The surface this binder covers is a stretch of β-strands and adjoining loops on a phage tail fibre protein N-terminal domain-containing protein, possibly represented here by a single domain. The binder is a 76-residue minibinder whose first strand pairs with a target strand, while its second strand and a helix lie alongside. All structures and binding outcomes here come from computer prediction, not measurement.

Target sequence: MSVEKNKNVIITKKAREKLVKARAGAIQLPKIAGMAFGNGGVEADGTVKPPIDTQNGLTNELFRKEVDGYSFPADTTCRYECTLAENELVGEEISEIGLYDEEGDIVCIKTFMRKGKDDDVEQTYTLDDIF

Starting binder: MSPEDYNNYNMYLTIRRRRKRRGGRRREIIIRFYFSSGGEYYVTFQEDDKPPVRFQFKNEEDFEAFVELLERALRA

Folding the sequences together gives this model.
Amino acid sequence: MSVEKNKNVIITKKAREKLVKARAGAIQLPKIAGMAFGNGGVEADGTVKPPIDTQNGLTNELFRKEVDGYSFPADTTCRYECTLAENELVGEEISEIGLYDEEGDIVCIKTFMRKGKDDDVEQTYTLDDIF
Amino acid sequence: MSPEDYNNYNMYLTIRRRRKRRGGRRREIIIRFYFSSGGEYYVTFQEDDKPPVRFQFKNEEDFEAFVELLERALRA
């Protein structure tokens, strides 16, 4: 029986390739460097768009920023946070986010309903990578 | 790690808005949205250091409808 899962998140094909190669010892797995933000996560009518399984980047990337840091809230969970300052992405409606590694490649993509970025707020995006 | 049948990422968004109120006292409103966190969908609201108020949703559709409505109301 297939459990119905959130179809709005993927691990990119490129990330899966790197994981397989790193497990085999062919490469070192690049570290997560930051988060990428975009506005291509929804259809024109506001419906959230599932990422395509073979997708290697955001649909419309607007901005990248290094993570504030990481932590381990559980034994097999790594938490990454990235804070958009009051003056960052002002006027944009964010609907997709991903982590990128030191080689600049997107490793995961999550889409969600639009969130407007006002000039008087900080927005902290937290992604828990759960194994 | 299984392919598309397992979502291995939970996301939440914390919005911090600090505003001066009449009389010069600052107020901070923190809104936190939980997306795909273990089958739970909720929003919390917290004013300054007061206890947060939590609204739980039974399913993703209701949560998304609420978030969309809230976003429109906040930007109106």
């Amino acid at each position: 029986m297939s459990v119905e899962k959130n179809k709005n998140v993927i691990i990119t094909k490129k990330a899966r390739e790197k994981l397989v190669k790193a497990r085999a010892g062919a490469i070192q797995l690049p570290k997560i460097a930051g988060m990428a933000f975009g506005n291509g996560g929804v259809e024109a009518d506001g419906t959230v768009k599932p990422p395509i399984d073979t997708q290697n980047g955001l649909t419309n990337e607007l901005f990248r920023k290094e993570v504030d840091g990481y932590s381990f809230p559980a034994d097999t969970t790594c938490r990454y946070e990235c804070t958009l300052a009051e003056n960052e992405l002002v006027g944009e409606e964010i609907s997709e986010i991903g982590l990128y590694d030191e080689e600049g490649d997107i490793v995961c993509i999550k889409t969600f309903m639009r969130k407007g970025k006002d000039d008087d707020v900080e927005q902290t995006y937290t992604l828990d990578d759960i194994f | 790690m299984s392919p598309e049948d397992y979502n291995n990422y939970n996301m939440y968004l914390t919005i911090r808005r600090r505003r001066k109120r009449r009389g010069g006292r600052r107020r901070e409103i923190i809104i936190r949205f939980y997306f795909s966190s273990g089958g739970e969908y909720y929003v919390t609201f917290q004013e300054d250091d007061k206890p947060p108020v939590r609204f739980q949703f039974k399913n993703e559709e209701d949560f998304e409808a609420f978030v969309e409505l809230l976003e429109r109301a906040l930007r109106a």

Substitutions are always in the binder. Each variant is built on and compared with the reference, meaning the best design so far.

## Variant 1

The predicted effect of Asn7→Gly/Leu13→Lys/Arg16→Glu on target engagement is a reduction, and no reliable pose emerges. In the reference, loop residue Asn7 touches target Val9, while on the first strand Leu13 rests against target Lys115, Gln123 and Tyr125, and Arg16 pairs its backbone with target Glu122. The new lysine and glutamate could each meet a like charge, though neither is tested alone.

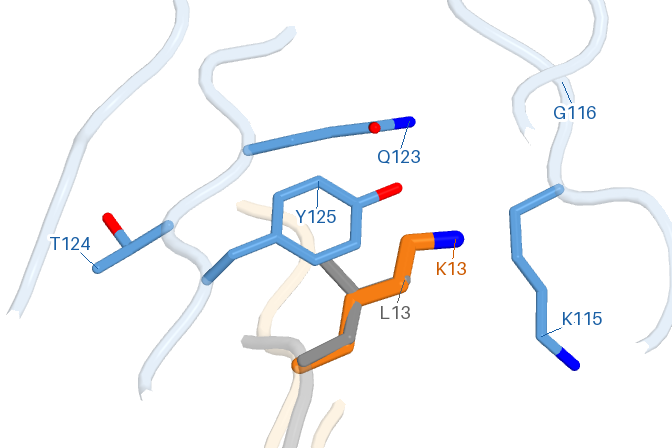
Leu13→Lys near target Lys115, Gln123 and Tyr125, with the old side chain gray, the new one orange and target residues blue. In every panel, a dashed line is a polar contact in that particular model; the discussion ignores those that don't recur across predictions.

## Variant 2

Mutant Met11→Phe/Leu13→Arg has diminished predicted binding, again without a trustworthy pose. Binder Met11 normally sits among target Ile97, Lys110, Phe112 and Leu127, a largely greasy patch where a rigid ring may fit less well. Arginine at 13 may also be too long and too positive beside target Lys115.

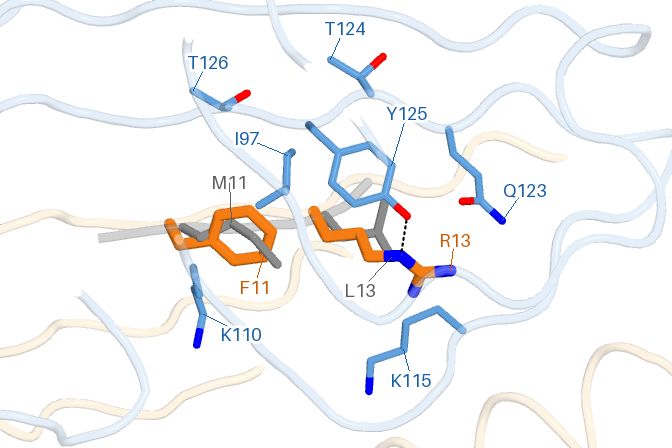
Met11→Phe/Leu13→Arg with target Ile97, Lys110, Lys115 and Tyr125.

## Variant 3

Let's talk about Tyr9→Ile/Glu64→Asp. It helps predicted binding and becomes the reference. On the first strand, Ile9 keeps tyrosine's contacts with target Val9, Cys108 and Asp129. On the helix, Asp64 still touches target Met113, now joined by binder Glu68. Isoleucine's preference for strands may help, but the substitutions share the credit.

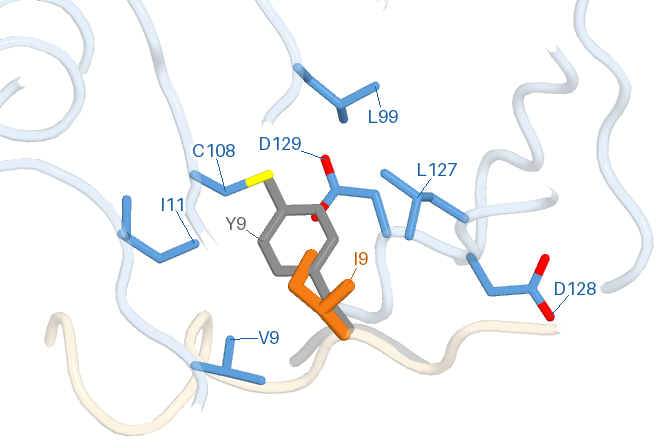
Tyr9→Ile with target Val9, Cys108 and Asp129.

## Variant 4

Predicted affinity following Phe33→Trp/Phe35→Leu turns out about unchanged, so the reference stays. Both sit on the second strand. Trp33 keeps the contact with target Lys115, whereas Leu35 only grazes target Lys110 and gives up Phe112. Some helix packing goes too, perhaps offset by a new salt bridge from binder Arg19 to target Asp120.

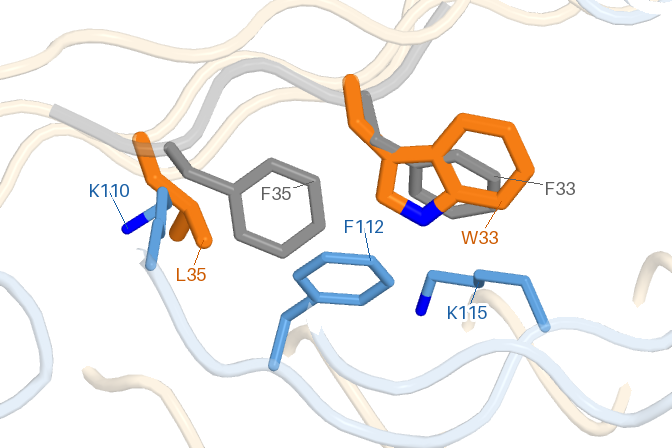
Phe33→Trp/Phe35→Leu with target Lys110, Phe112 and Lys115.

## Variant 5

With Glu4→Ala/Leu13→Tyr/Phe35→Leu, modelled engagement is greatly reduced and no dependable pose forms. Binder Glu4 has no stable contact to lose, and Leu35 was tolerated alongside Trp33. Suspicion therefore falls on Tyr13, which may be too bulky for the space by target Lys115 and Tyr125.

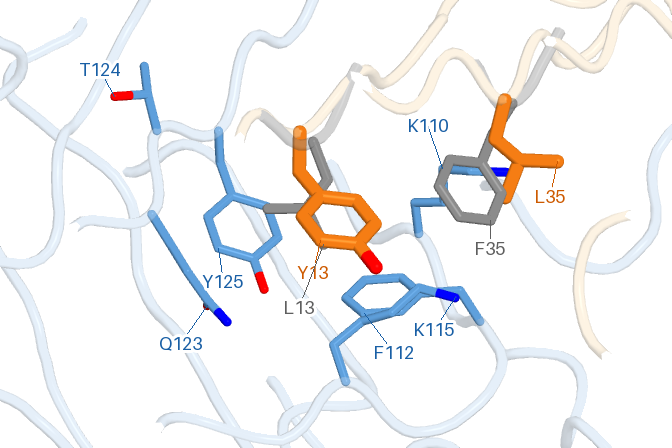
Leu13→Tyr/Phe35→Leu with target Lys110, Phe112, Lys115 and Tyr125.

## Variant 6

Mutant Glu4→Asp/Asn7→His/Phe35→Trp shows enhanced predicted binding and takes over as the reference. Binder Asn7 was touching target Ile11. His7 keeps that contact, reaches target Phe131 and hydrogen-bonds to target Asp129, so a polar ring seems to suit this mixed surface. Trp35 retains target Lys110 but not Phe112, and Asp4 has no steady partner. Binder Glu60 and Glu71 also gain salt bridges to target Lys110 and Lys115, respectively.

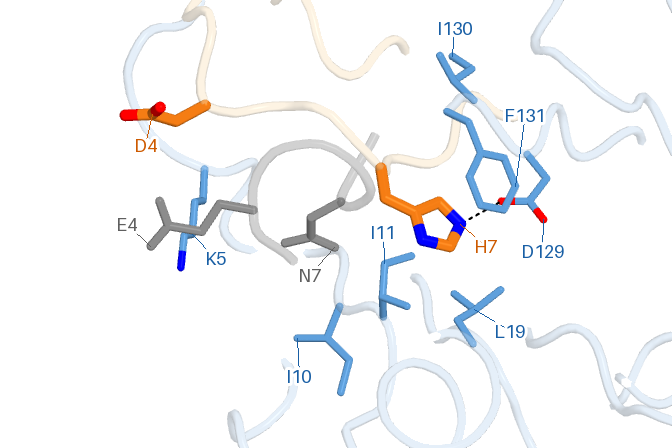
Glu4→Asp/Asn7→His with target Lys5, Ile11, Asp129 and Phe131.

## Variant 7

Consider Met11→Phe/Arg17→Ile/Glu68→Pro. It hurts predicted binding and is dropped. Phe11 actually widens its contacts to include target Ile97 and Tyr125. However, Ile17 forfeits arginine's salt bridges to target Asp118 and Asp120, and Pro68 loses the one to target Arg114. Proline may also distort the helix.

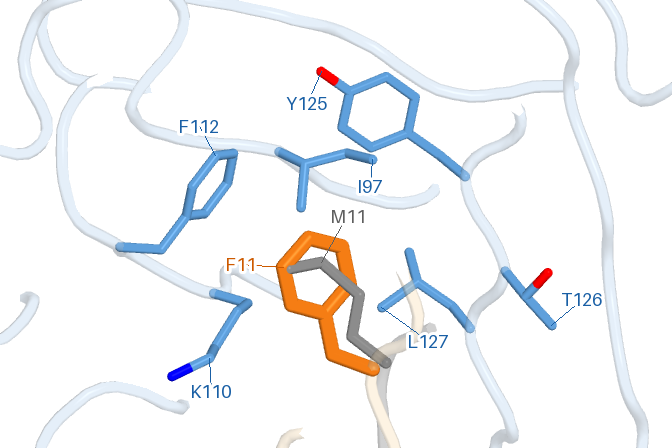
Met11→Phe with target Ile97, Lys110, Phe112, Tyr125 and Leu127.

## Variant 8

Computed affinity after Ile9→Leu/Asn10→Glu comes out lower, and the reference holds. Leu9 trades target Ile11 and Asp129 for Leu127. Binder Glu10 keeps the backbone hydrogen bond to target Asp128 but brings a negative charge close to that aspartate, a plausible source of repulsion.

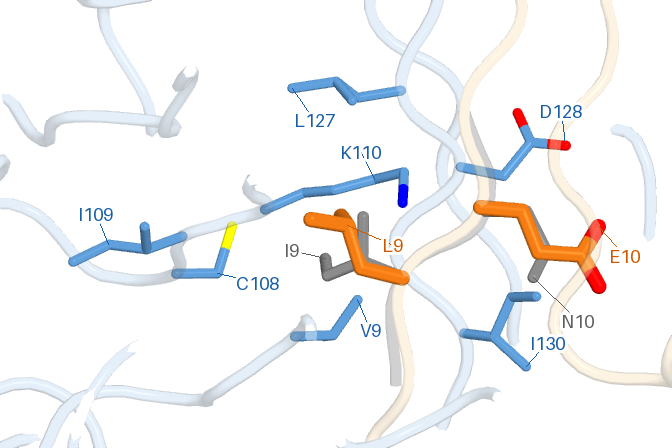
Ile9→Leu/Asn10→Glu with target Val9, Cys108, Leu127 and Asp128.

## Variant 9

Gly38→Asp/Arg75→Glu leaves predicted engagement comparable to the reference and is not kept. Binder loop position 38 has no lasting contact either way. Near the helix end, Glu75 replaces a salt bridge to target Asp118 with a like-charge approach, which suggests that this bridge contributes little.

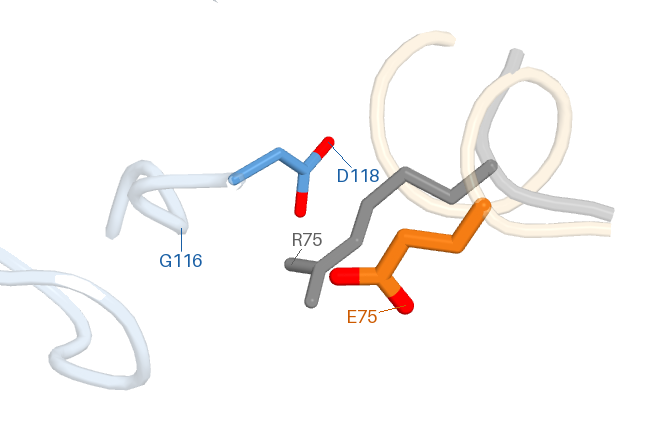
Arg75→Glu with target Gly116 and Asp118.

## Variant 10

In mutant Arg18→Tyr/Glu60→His/Glu68→Met, predicted binding is sharply diminished, so it is discarded. Tyr18, in the loop after the first strand, loses a salt bridge to target Glu86 and a backbone hydrogen bond to target Asp120. His60 gives up a hydrogen bond to target Asn8 and the bridge to target Lys110. Met68 still touches target Met113 but cannot pair with Arg114. Removing so much charge pairing at once probably explains the drop.

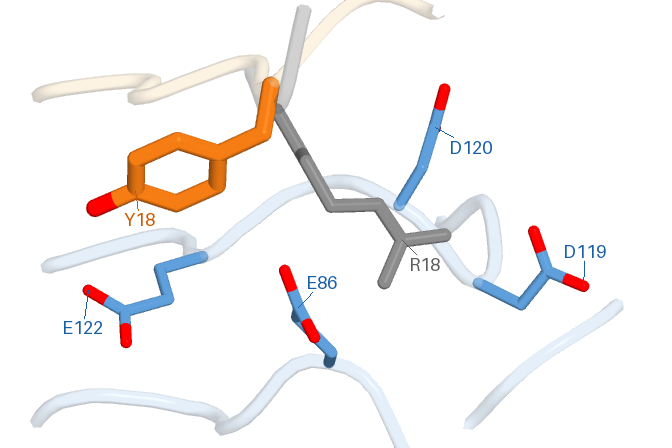
Arg18→Tyr with target Glu86, Asp120 and Glu122.

## Variant 11

Take Met11→Val/Tyr12→Ala/Asp64→Trp. It hurts predicted binding badly and is set aside. The shorter Val11 loses target Phe112 while picking up Tyr125. Ala12 keeps its backbone bond to target Thr126 but no longer covers that residue. Trp64 adds target Phe112 to its Met113 contact, apparently too little to make up for thinner packing along the strand.

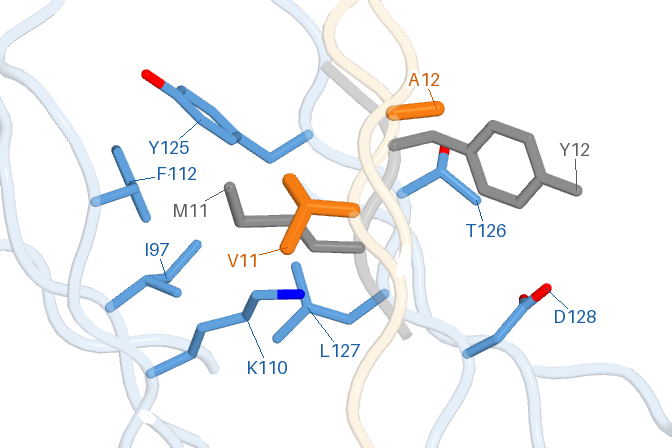
Met11→Val/Tyr12→Ala with target Phe112, Tyr125, Thr126 and Leu127.

## Variant 12

Predicted affinity following Met11→Val/Ile15→Asn/Arg16→Trp is far lower, with no credible pose, and the reference stands. Binder Ile15 normally lies against target Gln123, and Arg16 pairs with target Glu122 through the backbone. Val11 has already appeared in a docked complex, so the changes at 15 and 16 may add to the damage. Asparagine, for one, is a poorer strand former than isoleucine.

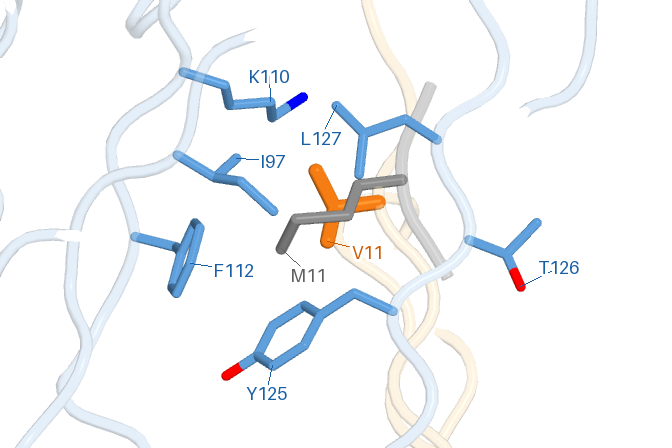
Met11→Val with target Ile97, Lys110, Phe112 and Leu127.

## Variant 13

The modelled effect of Asn10→Leu/Arg16→Lys is a large reduction in engagement, so neither is kept. Both positions retain their backbone bonds, to target Asp128 and Glu122 respectively, and Leu10 still touches target Ile130. Binder Trp35 shifts from target Lys110 to Lys115, and binder Glu60 loses target Asn8, but the contacts don't really explain so large a fall.

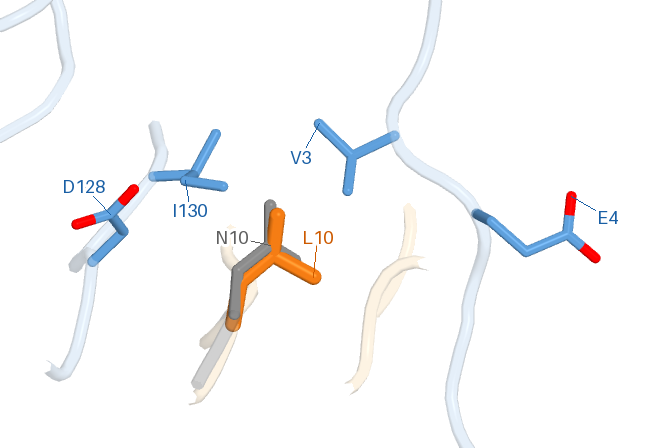
Asn10→Leu with target Asp128 and Ile130.

## Variant 14

Mutant Leu13→Val/Phe33→Tyr/Arg75→Lys has enhanced computed binding and becomes the reference. Val13 keeps target Lys115 and Tyr125 while releasing Gln123. A compact, strand-friendly residue may fit best here, consistent with the losses in variants carrying lysine, arginine or tyrosine at 13. Tyr33 stays against target Lys115, and Lys75 moves the salt bridge from target Asp118 to Glu93. Binder Glu60 loses its bridge to target Lys110, so that pair looks dispensable.

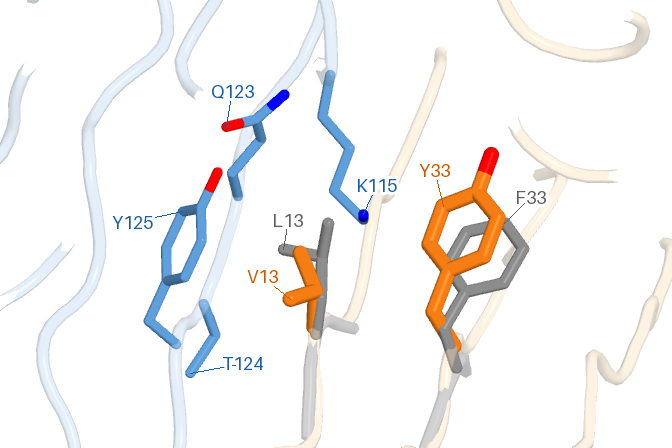
Leu13→Val/Phe33→Tyr with target Lys115, Gln123 and Tyr125.

## Variant 15

Let's look at Met11→Tyr/Ser37→Lys/Val67→Leu. It hurts predicted binding severely and is dropped. Tyr11 adds target Ile97 and Tyr125, plus a hydrogen bond to target Lys115. Loop position 37 goes from brushing target Lys5 to touching Asn6, and Leu67 stays on target Met113. Crowding at 11, or binder Glu71 now approaching target Glu93, might outweigh the added contacts.

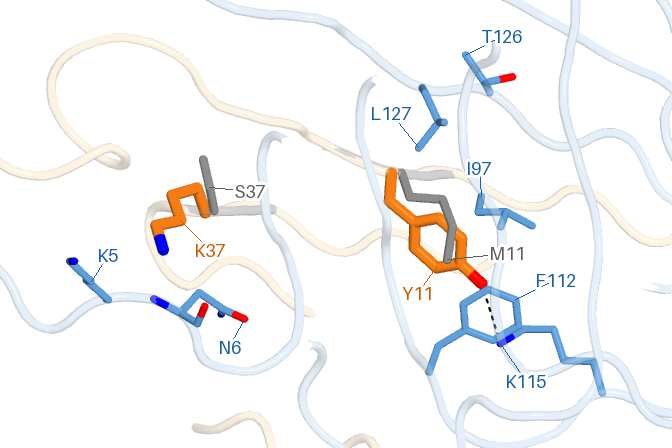
Met11→Tyr/Ser37→Lys with target Lys5, Asn6, Ile97, Phe112 and Lys115.

## Variant 16

Expected affinity following Asn8→Arg/Lys20→Ile is essentially unchanged, and the reference stays. Binder Arg8 keeps the backbone bond to target Ile130 and adds packing against it, while loop position 20 has no steady contact before or after. Binder Arg18 loses its backbone bond to target Asp120, possibly cancelling any gain.

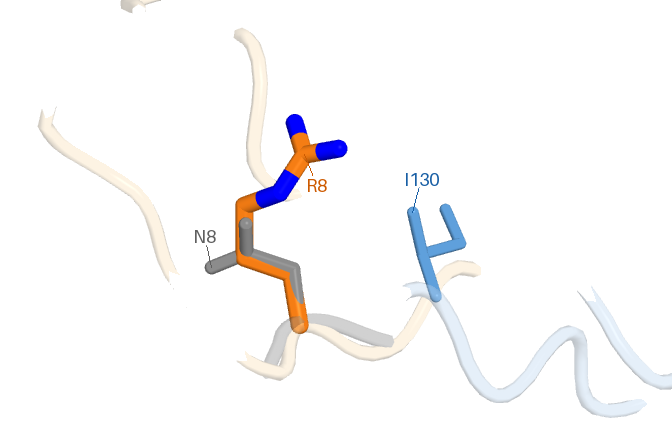
Asn8→Arg with target Ile130.

## What this target wants

The best design overall is variant 14, which carries Glu4→Asp/Asn7→His/Tyr9→Ile/Leu13→Val/Phe33→Tyr/Phe35→Trp/Glu64→Asp/Arg75→Lys. It has a confidently modelled interface and is predicted to bind far better than the start.

Final binder: MSPDDYHNINMYVTIRRRRKRRGGRRREIIIRYYWSSGGEYYVTFQEDDKPPVRFQFKNEEDFDAFVELLERALKA

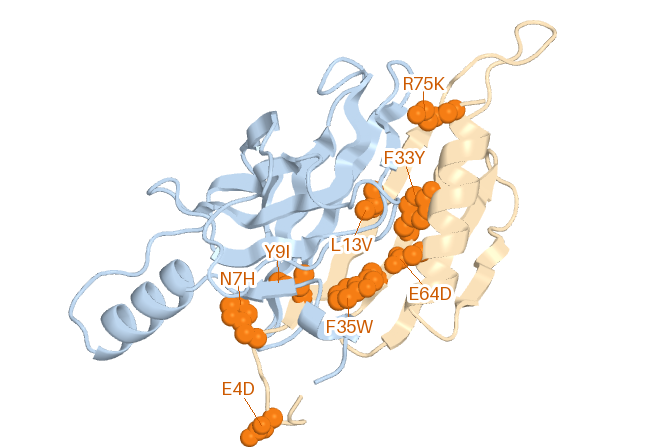
The whole final complex, with the target pale blue, the binder pale orange and side chains that differ from the start as orange spheres.

The predictions favor an unbroken strand pairing, with the even binder positions from 8 to 18 hydrogen-bonded to the target backbone from Ile130 back to Asp120. Along this stretch they favor a polar ring at binder position 7, branched hydrophobics at 9, 13 and 15, and flexible methionine at 11. Asn10, Tyr12 and Arg16 are also worth keeping, since every variant replacing them fares worse.

Around the strand, the predictions favor binder arginines at 17 to 19 facing the acidic loop around target Asp120, and aromatics at 33 and 35 against target Lys115 and Lys110. The helix should cover target Met113, with binder Glu68 paired to target Arg114. Binder positions 8, 20, 38 and 75 look more forgiving.

What to avoid, judging from substitutions that were only ever tried in combination, is a long or bulky side chain at binder position 13, a ring or valine at 11, an acid at 10, and the loss of charge at 17, 18 or 68.